# Side chains at a helical surface of a TetR/AcrR family regulator

A phenylalanine is the only aromatic residue in this binding site. It lies among leucines and a valine on a helical surface bordered by arginines. The target is a TetR/AcrR family transcriptional regulator C-terminal domain-containing protein from an unclassified Curtobacterium, and the partner is a minibinder of 94 residues. All structures and binding effects here are computed rather than measured, and they may be mistaken.

Target sequence: IRTLRLEDRLVLDAAFALFLRDTTRLQAAGRRAGSAEAFRRVLARTALAMPSTPLVVRALAAAGDDAAQRDRVRLLLQVLFRQSERYLERVVIEHGWTSGSGVGRDARTFWSAVFGATLLADAGVTGGPSDLDLAGTVSIREIREIR

Starting binder: LTKKENLKKIVDVLNEILAVIFSSGYANDPKKLAKVSKKVSKLKKLIKENGDKSLDPTLKNAKKVIKTAKNYPKLAAATADLWDDVADLEEAAS

Co-folded model of the target and the binder:
């Protein structure tokens, strides 16, 4: 069973706090978008650029057999998905947009793609994040875009 | 304190509560539960000082993260609600 050193646990605590703040800023930037397409692109670009994203991905990967770290990571992810779903629902209602897949699936798919892209980049896979249609993972559209 | 300065202090306390919730072993650590309880008491004081009743649900959500610590799905829901409150208040305080 692998356990983290005290200093590594403190760094992870700071990383999770930073990730929540970065995500709040990402969500604020998304709310200022003037179209559904701009919204999707801002979310994708900003999430990949957040300095906290690779730290969270490393924490996810390192949780391994440490039950306390797995529980902490699971709480972060469930909180993230619930809060992101509510965020997307508010955005849809505020702008009169639609979600083809449902906001819950959009939230899970988006963050899964962000974390996956970040993990691949950390492994040295070049072109990975730029080759993903990360903005397209979010099914939020204006009604006129359906035409 | 001005209302804006008070709101910034409220946001700071809420972010401190969130940081403790995501620290290792929160639900099973009496010291961390007590730490959050102390921060909730500080939050109650700041909210009363503000006088804005629209902040009462935020205090309720902060109390829930203590009450639900042993019920993982309820803790996650209460924490998400608290995070929404932080996001809204950060915008109002800016």
């Amino acid at each position: 069973i692998r356990t983290l050193r005290l200093e590594d646990r403190l760094v992870l605590d700071a990383a999770f706090a930073l990730f929540l703040r970065d995500t709040t800023r990402l969500q604020a930037a998304g709310r200022r978008a003037g179209s559904a397409e701009a919204f999707r692109r801002v979310l994708a670009r900003t999430a990949l650029a957040m300095p906290s994203t690779p730290l969270v991905v490393r924490a996810l990967a390192a949780a391994g057999d440490d039950a306390a770290q797995r529980d902490r990571v699971r709480l972060l992810l469930q909180v993230l998905f619930r809060q992101s779903e509510r965020y997307l629902e508010r955005v849809v209602i505020e702008h009169g947009w639609t979600s083809g897949s449902g906001v819950g699936r959009d939230a899970r798919t988006f963050w899964s793609a962000v974390f996956g892209a970040t993990l691949l980049a950390d492994a040295g896979v070049t072109g990975g994040p730029s080759d993903l249609d990360l903005a397209g993972t979010v099914s939020i559209r204006e009604i006129r875009e359906i035409r | 304190l001005t209302k804006k300065e008070n709101l910034k202090k409220i946001v700071d306390v809420l972010n401190e509560i969130l940081a403790v919730i995501f620290s290792s072993g929160y639900a099973n650590d009496p010291k961390k539960l007590a730490k959050v309880s102390k921060k909730v008491s500080k939050l109650k004081k700041l909210i009363k000082e503000n006088g804005d009743k629209s902040l009462d649900p935020t205090l309720k959500n902060a109390k829930k993260v203590i009450k639900t610590a042993k019920n993982y799905p309820k803790l996650a829901a209460a924490t998400a609600d608290l995070w929404d409150d932080v996001a809204d208040l950060e915008e109002a305080a800016s």

The binder meets the target mainly through helix 1, the loop after it, and helix 4. Each candidate is made from the parent sequence, meaning the best design up to that point, and is compared with it.

## Helix 1 and the far end of helix 4

L18S, in helix 1, probably leaves the binder holding the target far less tightly. The binder's Leu18 only grazes the target's Leu20, and serine does the same. The visible difference lies elsewhere: the binder's Trp83 loses its hydrogen bond to the target's Thr24 and its packing against Leu80. One inference is that Leu18 supports the binder's own helical arrangement, which a small polar side chain does poorly. The change is dropped.

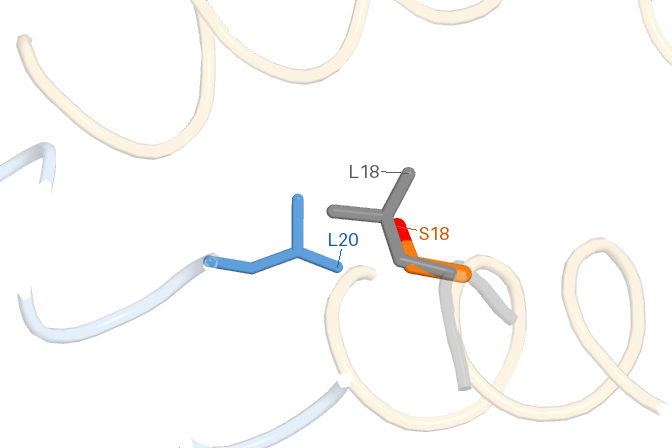
L18S beside the target's Leu20, with the old side chain in gray, the new one in orange and target residues in blue. Only one of the repeated predictions is pictured each time, with dashes for its possible hydrogen bonds; the text goes by what most predictions agree on, which may be fewer bonds.

Predicted binding strength for the E91R variant, altered near the end of helix 4, is about level with the parent's. A salt bridge from the binder's Glu91 to the target's Arg31 gives way to two positive charges close together. The pair may matter little because it lies at the edge of the site, where water can screen charges. The parent stays.

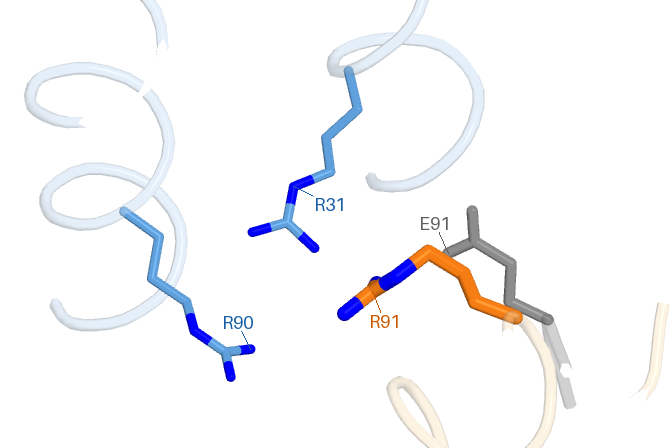
E91R with the target's Arg31 and Arg90.

The F22R form of the binder is predicted to grip the target far less tightly. In the parent, Phe22 of helix 1 nestles against the target's Phe16, Leu20, Leu75, Leu76 and Val79. With arginine there, the complex has no reliable modelled arrangement. A charged group is probably costly to bury among these nonpolar side chains, and phenylalanine is retained.

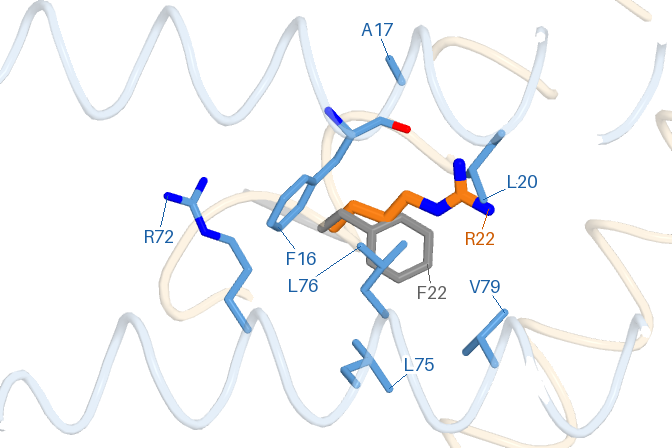
F22R laid onto the parent's pose, among the target's Phe16, Ala17, Leu20, Arg72, Leu75, Leu76 and Val79.

## Where helices 1 and 4 meet the target

Together, L18I in helix 1 and W83K in helix 4 probably weaken binding greatly. The binder's Trp83 normally lies against the target's Leu20, Thr23, Val79, Leu80 and Gln83 and hydrogen-bonds to Thr24, while Leu18 makes only glancing contact. The variant cannot be placed with confidence. Lysine lacks the broad ring that covers this surface, but isoleucine may also disturb the binder's packing, so neither change can be blamed alone. Both are discarded.

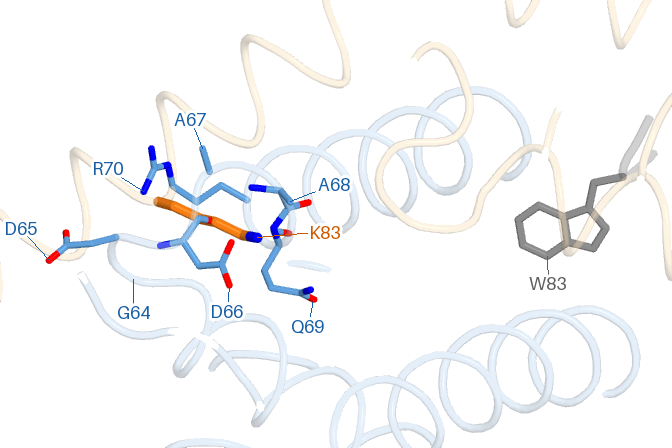
W83K laid onto the parent's pose, with the target's Gly64 through Arg70 drawn.

Computed binding strength for the variant with I21Y in helix 1 and A87P in helix 4 is far below the parent's. The binder's Ile21 just brushes the target's Leu75, and its Ala87 just brushes Thr24. Again, no dependable pose emerges. Proline interrupts a helix's backbone hydrogen bonds, and tyrosine needs more room than isoleucine, so either could be responsible. Neither is kept.

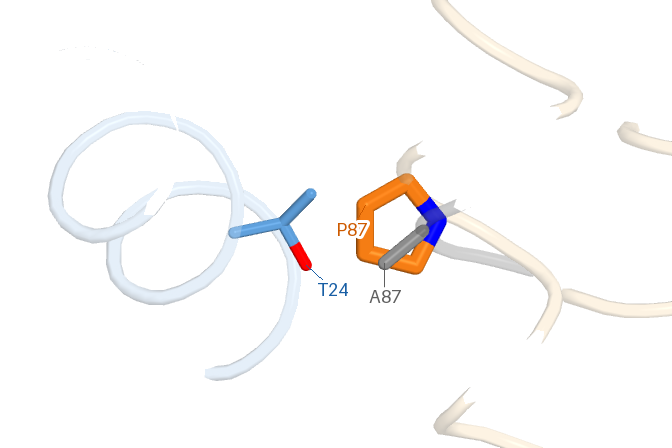
A87P laid onto the parent's pose, near the target's Thr24.

## Along the face of helix 4

The T79M form is expected to grip the target less tightly. The binder's Thr79 rests on the target's Val79, and methionine keeps that contact while reaching Leu75 as well. The contacts do not explain the loss, although a long, flexible side chain may be awkward in a space that threonine already fits. Threonine remains.

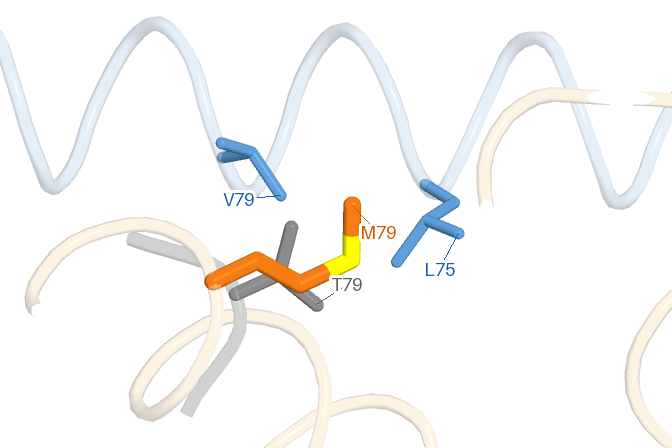
T79M with the target's Leu75 and Val79.

D84K probably leaves the binder far more loosely attached. The binder's Asp84 hydrogen-bonds to the target's Gln83 and forms a salt bridge with Arg86. Lysine gives up both and brings a positive charge close to Arg90. This part of the target is rich in arginine, so lost attraction and added repulsion plausibly act together. The parent is unchanged.

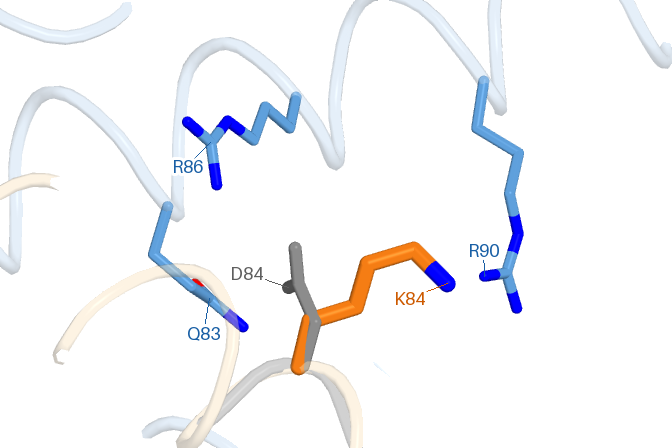
D84K with the target's Gln83, Arg86 and Arg90.

Predicted binding strength for the variant combining L18S with D88H is far lower than the parent's. The salt bridge from the binder's Asp88 to the target's Arg90 disappears, and neither new side chain touches the target steadily. Other contacts shift: the binder's Trp83 trades its hydrogen bond to Thr24 for one to the backbone of Leu20, Asp84 lets go of Gln83 and pairs with Arg90, and Ala87 settles against Thr24. Since L18S alone already brings a large predicted loss, the effect of D88H remains unknown. The pair is set aside.

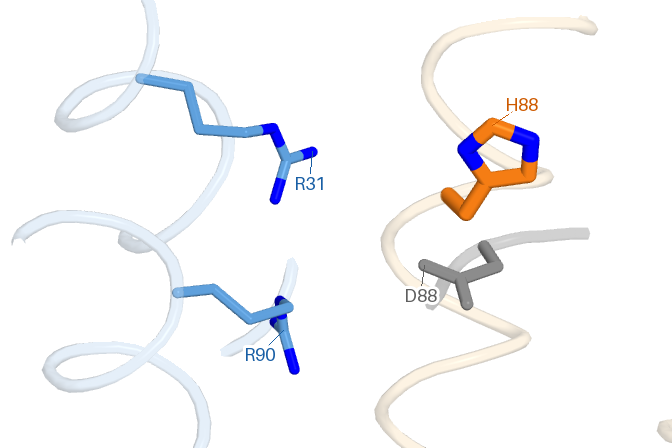
D88H with the target's Arg31 and Arg90.

## Around the target's Leu75 and Leu20

The Y72F form, altered early in helix 4, is predicted to grip the target more tightly. The binder's Tyr72 lies against the target's Arg74, Leu75 and Gln78 and hydrogen-bonds to the backbone of Arg74. Phenylalanine keeps the packing and loses the bond. A hydroxyl group must shed water to enter an interface, and this bond may not repay that cost. Y72F joins the parent sequence.

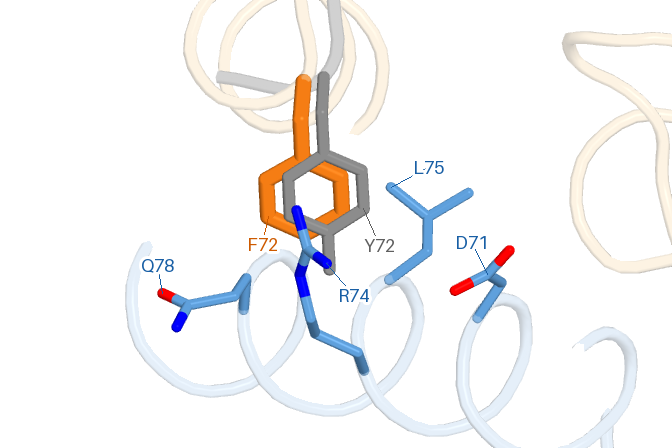
Y72F with the target's Asp71, Arg74, Leu75 and Gln78.

F22D probably weakens the binder's hold greatly. In the new parent, Phe22 still fills the nonpolar patch around the target's Phe16, and its backbone hydrogen-bonds to the target's Arg72. The aspartate variant finds no convincing position on the target. With charges of both signs faring badly here, the likely requirement is nonpolar bulk. Phe22 stays.

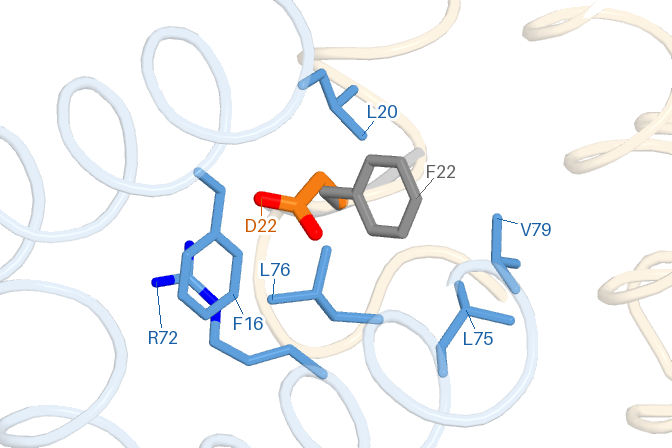
F22D laid onto the parent's pose, among the target's Phe16, Leu20, Arg72, Leu75, Leu76 and Val79.

Computed binding strength for the N15F variant, in helix 1, is higher than the parent's. The binder's Asn15 has no stable contact with the target, whereas phenylalanine reaches Leu20, Arg21 and Thr24. The binder's Asp12 also gains a salt bridge to Arg21, while Leu18 loses its contact with Leu20. The ring appears to extend the interface over surface that asparagine leaves unused. N15F is carried forward alongside Y72F.

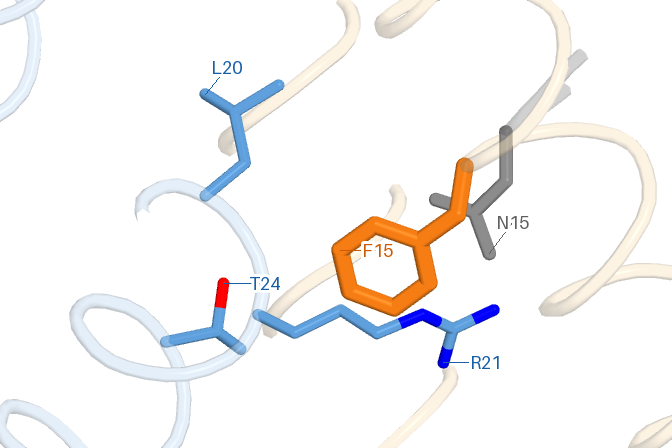
N15F with the target's Leu20, Arg21 and Thr24.

The W83M form is expected to grip the target less tightly. Of the broad surface covered by the binder's Trp83, methionine reaches only the target's Leu20, and the hydrogen bond to Thr24 is lost. The binder's Glu90 now bonds to Thr24 and Asp84 leans on Arg86, but these gains evidently fall short. Nonpolar character alone seems insufficient without tryptophan's wide, flat ring, so the change is dropped.

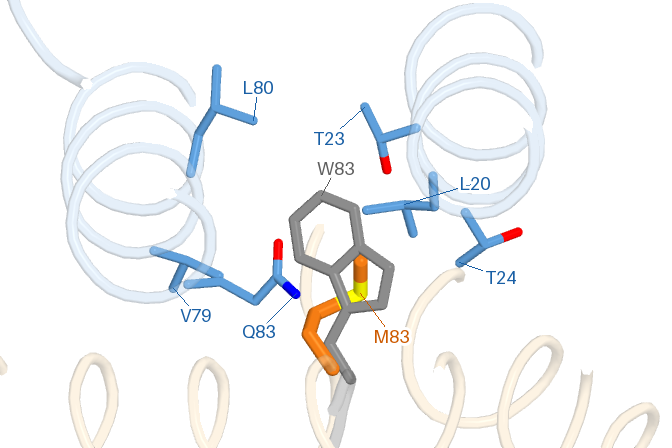
W83M with the target's Leu20, Thr23, Thr24, Val79, Leu80 and Gln83.

## Facing the target's Arg86 and Arg31

D81N, in helix 4, probably leaves the binder holding the target about as tightly as before. The salt bridge from the binder's Asp81 to the target's Arg86 becomes a hydrogen bond. A neutral partner may suffice because, in the parent, the binder's Asp84 also offers that arginine a negative charge. With no clear gain, Asp81 is retained.

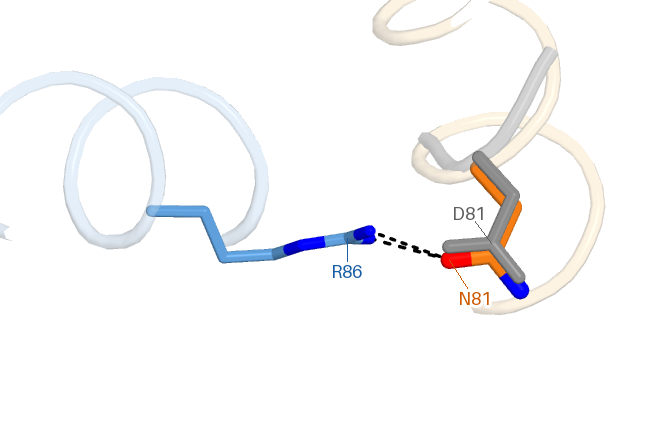
D81N with the target's Arg86.

Predicted binding strength for the E91R variant, now made on the parent carrying Phe15 and Phe72, is again about level. The salt bridge to the target's Arg31 is replaced by like charges in proximity, and this time the two arginines also pack together. That packing may offset some repulsion, but the earlier level result without it suggests a generally tolerant position. The parent stays.

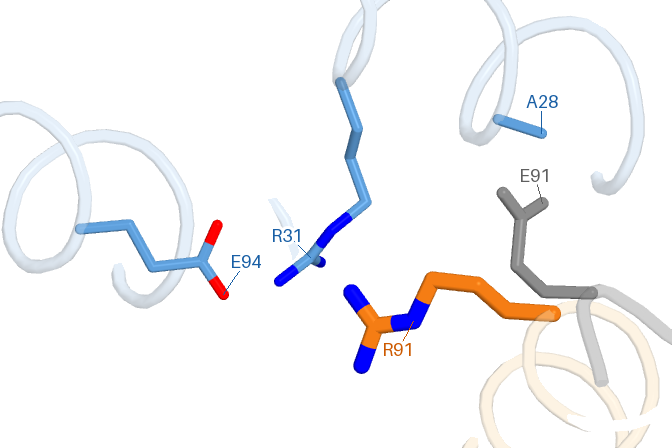
E91R with the target's Ala28, Arg31 and Glu94.

The form with both A80V and E91R, in helix 4, is predicted to grip the target more tightly. The binder's Ala80 touches the target's Arg82 and Gln83, and valine extends this packing to Val79 and Arg86. The binder's Arg91 again gives up the salt bridge and lies against Arg31, now with Arg90 close by too. Because E91R alone is about neutral on the same parent, valine's fuller fit is the likelier source of the gain, although A80V is not tested by itself. Both changes are kept.

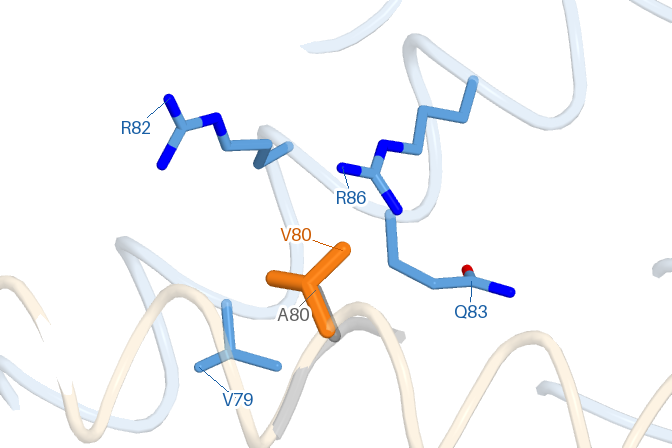
A80V with the target's Val79, Arg82, Gln83 and Arg86.

## The assembled interface

The best design carries N15F, Y72F, A80V and E91R. It is predicted to bind far more strongly than the starting binder, and its interface is modelled with confidence.

Final binder: LTKKENLKKIVDVLFEILAVIFSSGYANDPKKLAKVSKKVSKLKKLIKENGDKSLDPTLKNAKKVIKTAKNFPKLAAATVDLWDDVADLERAAS

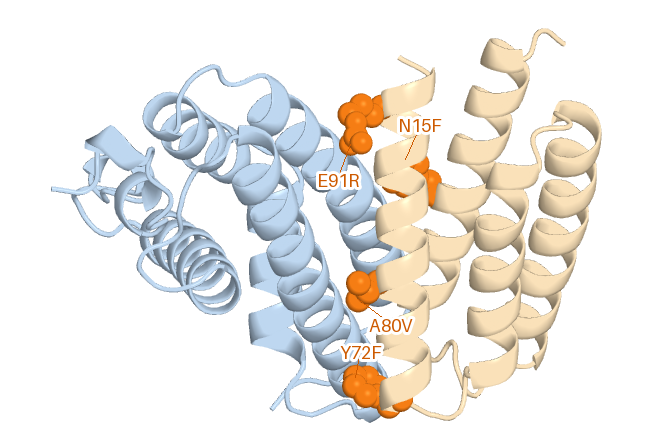
The whole final complex, with the target in pale blue, the binder in pale orange and the side chains that differ from the start as orange spheres.

The predictions favor a binder built around Phe22, set into the target's nonpolar patch at Phe16, and Trp83, spread across Leu20, Val79 and Leu80 with a hydrogen bond to Thr24. Around these anchors they favor phenylalanine at binder position 15 against the target's Arg21 and Thr24, phenylalanine at 72 against Leu75, compact threonine at 79 and probably valine at 80.

Charge is predicted to matter unevenly. Binder position 84 favors aspartate, facing the target's Gln83 and Arg86, while 81 accepts asparagine and 91 accepts either charge. Asp12 and Asp88 also pair with target arginines, though their separate worth is untested. The predictions argue against a charge at 22, methionine at 79 or 83, lysine at 84, and serine in place of Leu18, despite that leucine's scant contact with the target.